The target is a plasmid stabilization protein from Sphingobacteriaceae.

Target sequence: MAKEIIWSHKARIKLFAILEFYAKRNGNKKFSSKLYQKFTKEINLLVKHPELGMRSPIENVRGLIVLEYVIFYESNEYQIIIHSIWPTKQNPDQLKIL

Starting minibinder sequence: MTIEEFLELARRSGRYSEAEIILWAAMIYAPMGEGREKLRELIRKLQEVARRDPAMRRLIEQQYRAKKEAGKEKQVRLLREILEGSQ

Predicted structure:
Amino acid sequence: MAKEIIWSHKARIKLFAILEFYAKRNGNKKFSSKLYQKFTKEINLLVKHPELGMRSPIENVRGLIVLEYVIFYESNEYQIIIHSIWPTKQNPDQLKIL
Amino acid sequence: MTIEEFLELARRSGRYSEAEIILWAAMIYAPMGEGREKLRELIRKLQEVARRDPAMRRLIEQQYRAKKEAGKEKQVRLLREILEGSQ
């Protein structure tokens, strides 16, 4: 049985804010529509590949990298729970050598 | 939260090796473009760790398999380069 995808309130608000930003900036919904399809496609991969994301500092929460975003999610036997979406865009030169 | 804030949170948590943090950074930057000087340096460091640390090598192999099955081409290429250069 396929896992159900559950969006938290916070994650849903963030998704629509991202889509609205690009629609307003571009004056049309072309890019926002493609971005929504990309998020949807990537999140659906989690149903069959719940370990696809990398583990995060929060126990039981993984991060799936999609374009310039990280989708933080949790997986259990019945559900994939989308907790938040974070932008990753930054200047690579700001990242210190570890 | 910025990615640097996220990586610092991971470092402070004490649950991540420095190598895991480097892997997070490399995985984030791989889809942004190839050939960046910073990304090459991260790859080189990951190759060194994978040669010396079997647990880190296994983590990279697990990610490689997961990304390959999911069709994540740019990340697959990154992970393959790390594994091949760590022999």

All structures and binding effects described here are computed, and would need confirmation by experiment.

## Step 1: K72N

Computed for K72N: essentially unaltered binding to the target. Lys72, in a binder loop, forms a salt bridge with target Glu42 and a hydrogen bond to the backbone of target Ile65, but lies near the like-charged target Lys38. Asn72 has only a hydrogen bond to Glu42, and the binder shifts on the target. Reduced repulsion may offset the lost attraction. The starting design remains the template on which mutations are made.

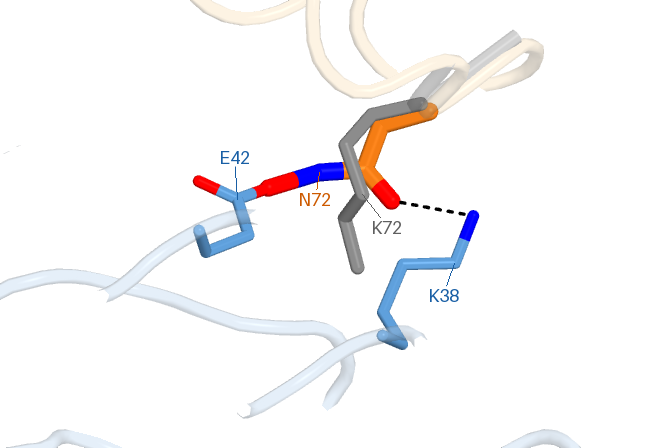
K72N near target Lys38 and Glu42, with the old binder overlaid on the new pose (old side chain gray, new side chain orange, target residues blue). Here and below, any dashes link polar atoms that lie close in one sampled model; only those that persist from model to model count as bonds in the text.

## Step 2: E41R

Under E41R, predicted binding is about the same. Glu41, in binder helix 3, has no consistent partner on the target, which may explain why reversing its charge matters little. The variant's placement is uncertain, and the mutation is not kept.

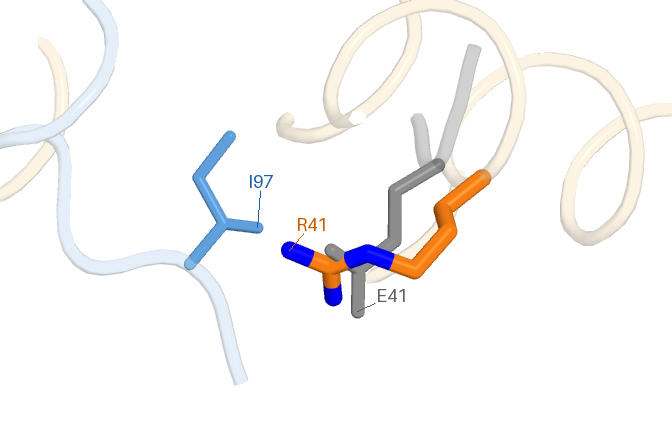
E41R, shown with target Ile97.

## Step 3: E4D

If E4D were made, binding would probably be unchanged. Glu4, in binder helix 1, only grazes target Gln90 and Leu95. The shorter Asp4 hydrogen-bonds to Gln90 and the backbone of target Lys96, and rests against Leu95 and Lys96. These added contacts bring no evident benefit, so the template stands.

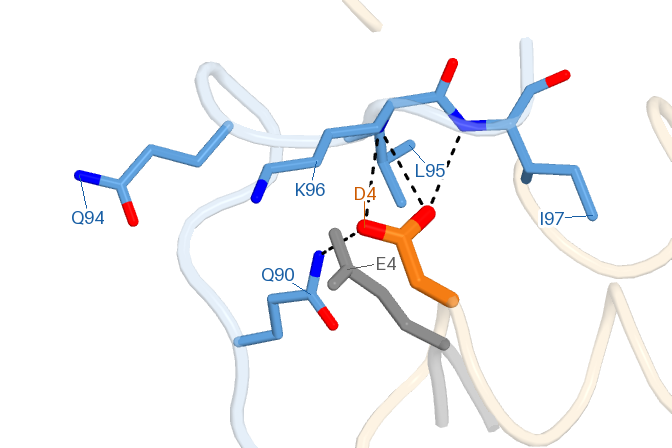
E4D beside target Gln90, Leu95 and Lys96.

## Step 4: L23R

All told, the L23R variant is predicted to bind more weakly. Leu23, in binder helix 2, lies against target Met54, and with arginine there the complex cannot be modelled reliably. A charged group is probably a poor substitute in this nonpolar contact. Leu23 is retained.

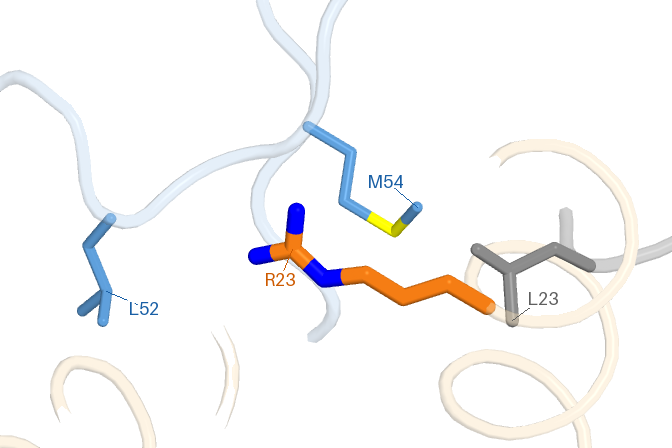
L23R with target Leu52 and Met54.

## Step 5: E20Q

The binder bearing E20Q is expected to hold the target less well than the template does. Glu20, in binder helix 2, forms a salt bridge with target Arg55. Glutamine is similar in size but neutral, so this template may depend on the charge pair, although the variant's pose is too uncertain to confirm that. Glu20 stays.

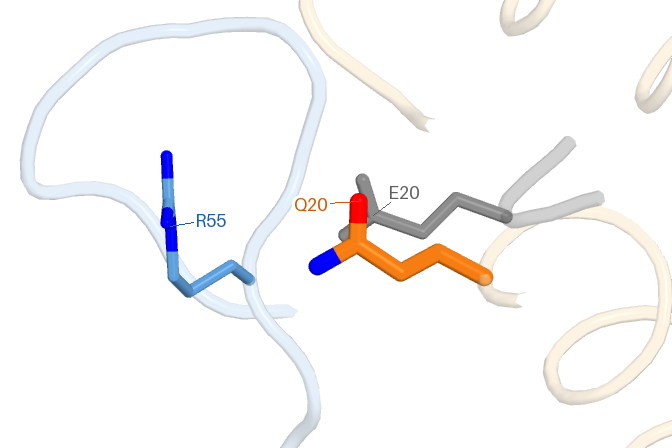
E20Q with target Arg55.

## Step 6: E4L

The computed result for E4L is no appreciable change in binding. Binder Glu4 brushes target Gln90 and Leu95, whereas Leu4 brushes target Gln94. Together with E4D, this suggests that the position contributes little. The template is unchanged.

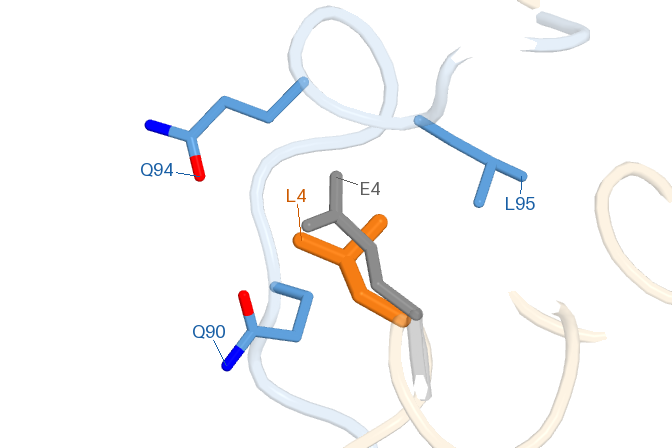
E4L near target Gln90, Gln94 and Leu95.

## Step 7: M1W

Under M1W, modelled binding is largely unaffected. Met1, at the binder's N terminus, rests on target Trp86. Tryptophan offers a larger aromatic surface, but no dependable pose shows whether the rings meet. The mutation is set aside.

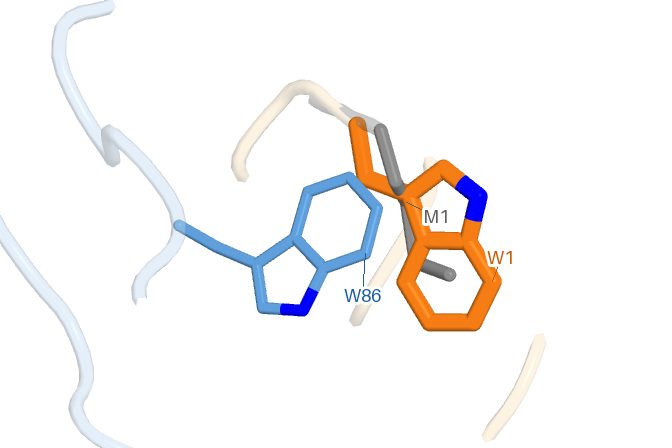
M1W with target Trp86.

## Step 8: P31A

If P31A were made, binding would probably be greatly improved. Pro31, in binder helix 2, makes only glancing contact with target Ile65 and Leu67. Ala31 touches these and target Glu68 just as lightly, so local contacts do not explain the gain.

The binder does, however, settle into a different pose. Its Met1 gains a backbone hydrogen bond to target Trp86, its Ile28 moves from target Ile65 to Trp86, and its Gln75 hydrogen-bonds to the Ile65 backbone. Proline lacks the amide hydrogen needed for regular helical bonding, whereas alanine favors helices, so a more regular helix 2 may seat the whole binder better. The P31A variant becomes the template.

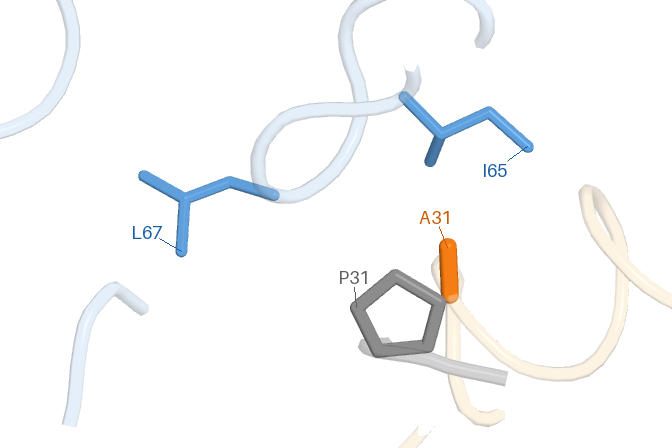
P31A beside target Ile65 and Leu67.

## Step 9: A66L

Overall, the A66L variant is predicted to bind more strongly. Ala66, in binder helix 4, scarcely reaches target Leu52, while Leu66 packs against the neighboring Glu51. The longer nonpolar side chain probably fills space beside this target loop. A66L is carried forward with P31A.

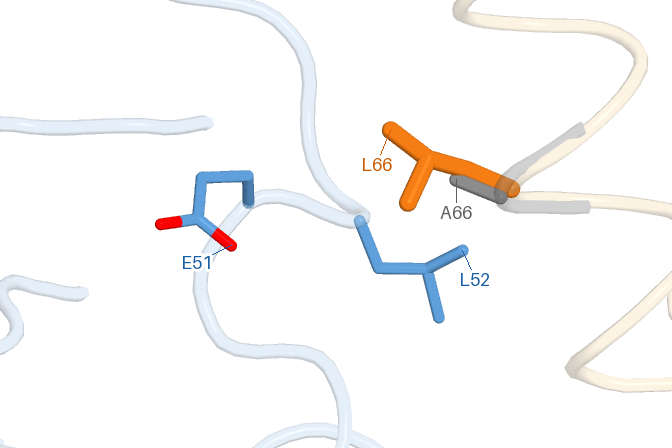
A66L beside target Glu51 and Leu52.

## Step 10: Y16V

The binder bearing Y16V is expected to hold the target better than the template does. Tyr16, in a binder loop, lies along target Arg55, Ser56 and Pro57 and hydrogen-bonds to the backbone of Arg55 and Ser56. Val16 contacts only Ser56, but binder Ala10 and Ser13 now reach Pro57, and binder Trp24 packs against Arg55.

Removing the bulky ring may let helix 1 close onto this target loop. That apparently outweighs the losses, which include the backbone hydrogen bond from binder Arg15 to target Arg55 and the packing of binder Met32 and Glu34 against target Lys89. Y16V joins the template.

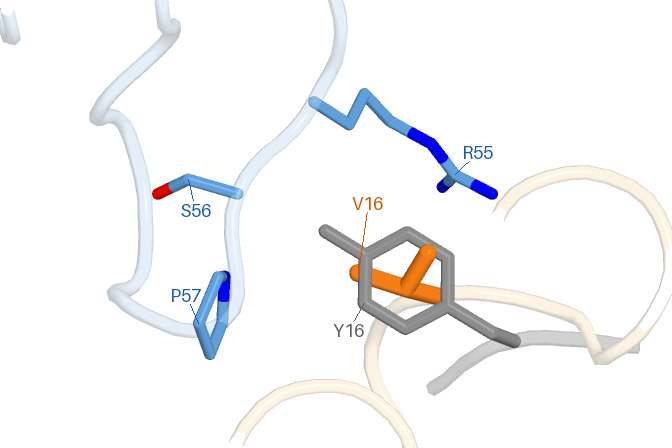
Y16V with target Arg55, Ser56 and Pro57.

## Step 11: K72W

Computed for K72W: weaker binding to the target. Binder Lys72 pairs with target Glu42 and bonds to the backbone of target Ile65. Trp72 instead hydrogen-bonds to Glu42 and lies against it and target Val66 and Leu67, while binder Ala70 loses contact with target Leu52. Because asparagine gives up the salt bridge without penalty in step 1, albeit on an earlier template, bulk is a likelier cause than lost charge. Lys72 is retained.

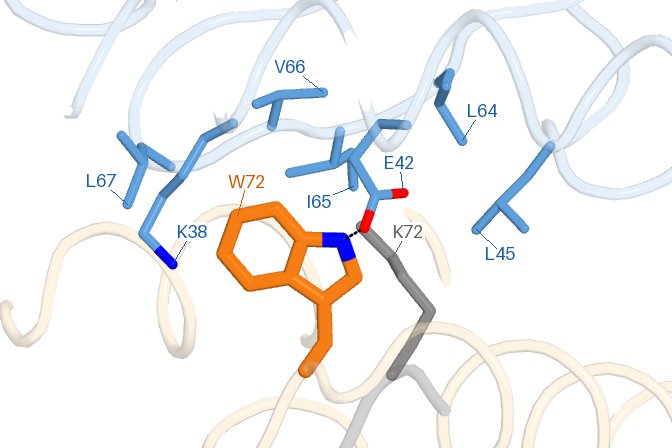
K72W among target Glu42, Ile65, Val66 and Leu67.

## Step 12: I28L

Under I28L, predicted binding stays about level. Ile28, in binder helix 2, contacts target Trp86 and Thr88. Leu28 keeps Trp86 and trades Thr88 for target Ile65, seemingly an even exchange between nonpolar side chains of equal size. The template keeps Ile28.

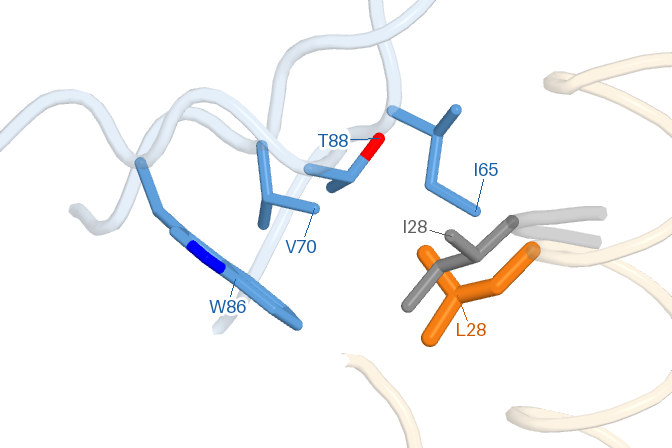
I28L among target Ile65, Val70, Trp86 and Thr88.

## Step 13: Q62R

If Q62R were made, binding would probably be much the same. Gln62, in binder helix 4, hydrogen-bonds to target Glu51, and Arg62 turns this into a salt bridge. The cost of desolvating the charges and ordering a long side chain may cancel the added attraction. The mutation is not adopted.

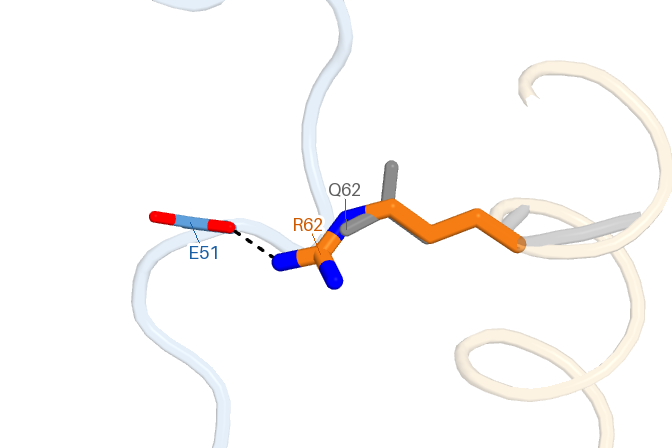
Q62R with target Glu51.

## Step 14: E20Q

On the current template, the E20Q variant is predicted to bind about as well as its parent. Binder Gln20 gives up the salt bridge to target Arg55 and hardly touches that residue. Nearby, binder Arg15, Val16 and Trp24 gain packing with target Pro57, Arg55 and Ser56, respectively. The contrast with step 5 suggests that the intervening mutations make the interface less reliant on this charge pair. With no advantage to the change, Glu20 stays.

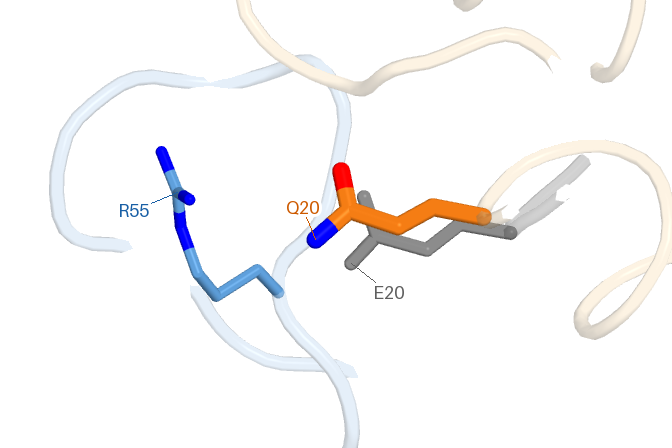
E20Q beside target Arg55.

## Step 15: Y29F

The binder bearing Y29F is expected to hold the target about as well as the template does. Tyr29, in binder helix 2, has no stable target contact. Phe29, which lacks the hydroxyl, packs against target Pro92 and Leu95, but this nonpolar contact near the target's C terminus appears to add little. Tyr29 is retained.

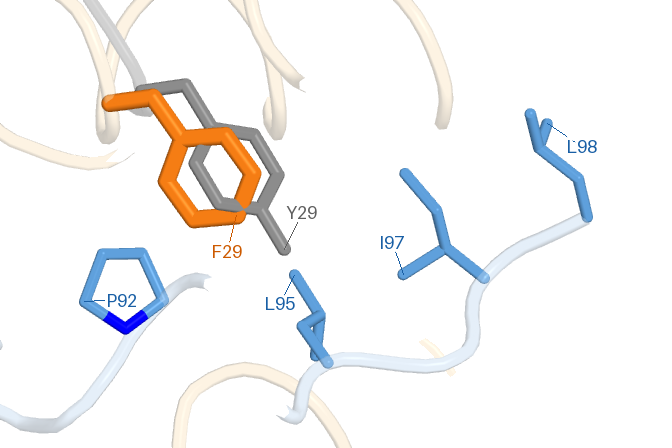
Y29F near target Pro92, Leu95, Ile97 and Leu98.

## Step 16: K72N

The computed result for K72N is again essentially unaltered binding. Binder Asn72 replaces the salt bridge to target Glu42 with a hydrogen bond and releases the backbone of target Ile65. Binder Lys67 takes over both of the original interactions, and binder Gln63 takes over its bond to the backbone of target Leu52. This rearrangement may compensate, although binder Leu66 and Ala70 lose some packing. The template is unchanged.

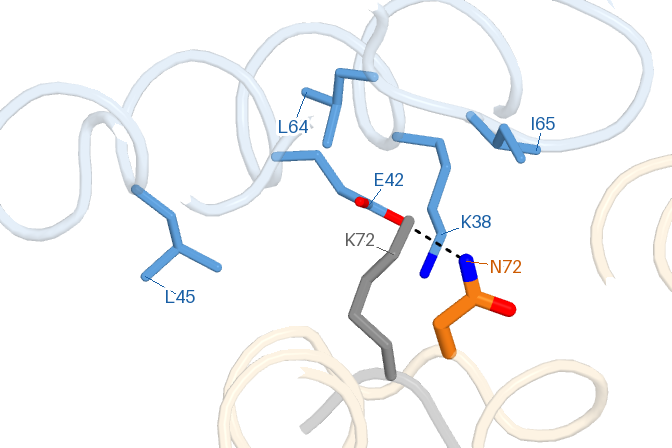
K72N with target Lys38, Glu42 and Ile65.

## Final design and interface preferences

The best design in the series combines P31A, A66L and Y16V, and is predicted to bind far better than the starting sequence, in a confidently modelled pose.

Final sequence: MTIEEFLELARRSGRVSEAEIILWAAMIYAAMGEGREKLRELIRKLQEVARRDPAMRRLIEQQYRLKKEAGKEKQVRLLREILEGSQ

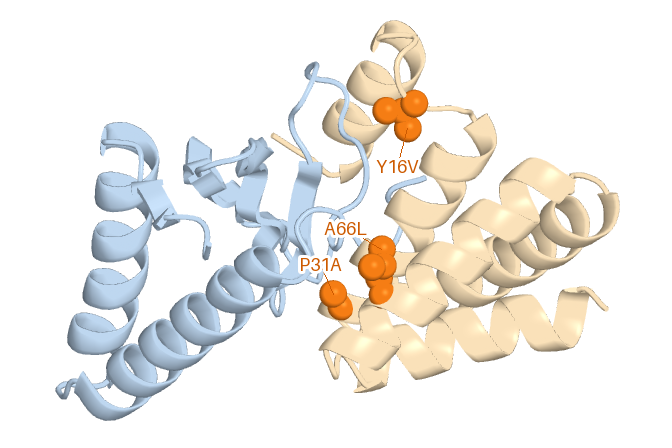
The final complex, with the target pale blue, the binder pale orange and the side chains from Y16V, P31A and A66L as orange spheres.

The predictions favor a nonpolar face on binder helix 2. Leu23, Trp24 and Met27 cover target Met54, Trp24 extends to target Gly63, Ile65 and Val70, and isoleucine or leucine at position 28 meets target Trp86. On helix 1, Phe6, Leu9, Ala10 and Ser13 gather around target Pro57. Of these binder positions, only 23 and 28 are varied, so the other roles rest on modelled contacts alone. Around this core, the models prefer helix-forming alanine at binder position 31, compact valine at 16 and the longer reach of leucine at 66.

Polar contacts allow more latitude. Target Glu42 accepts lysine or asparagine at binder position 72, and target Glu51 accepts glutamine or arginine at 62. Opposite target Arg55, glutamate is the safer choice at position 20, since glutamine is tolerated only on the later template. The changes tried at binder positions 1, 4, 29 and 41 offer no computed advantage. The predictions disfavor arginine at 23, the bulk of tyrosine at 16 or tryptophan at 72, and above all proline at 31.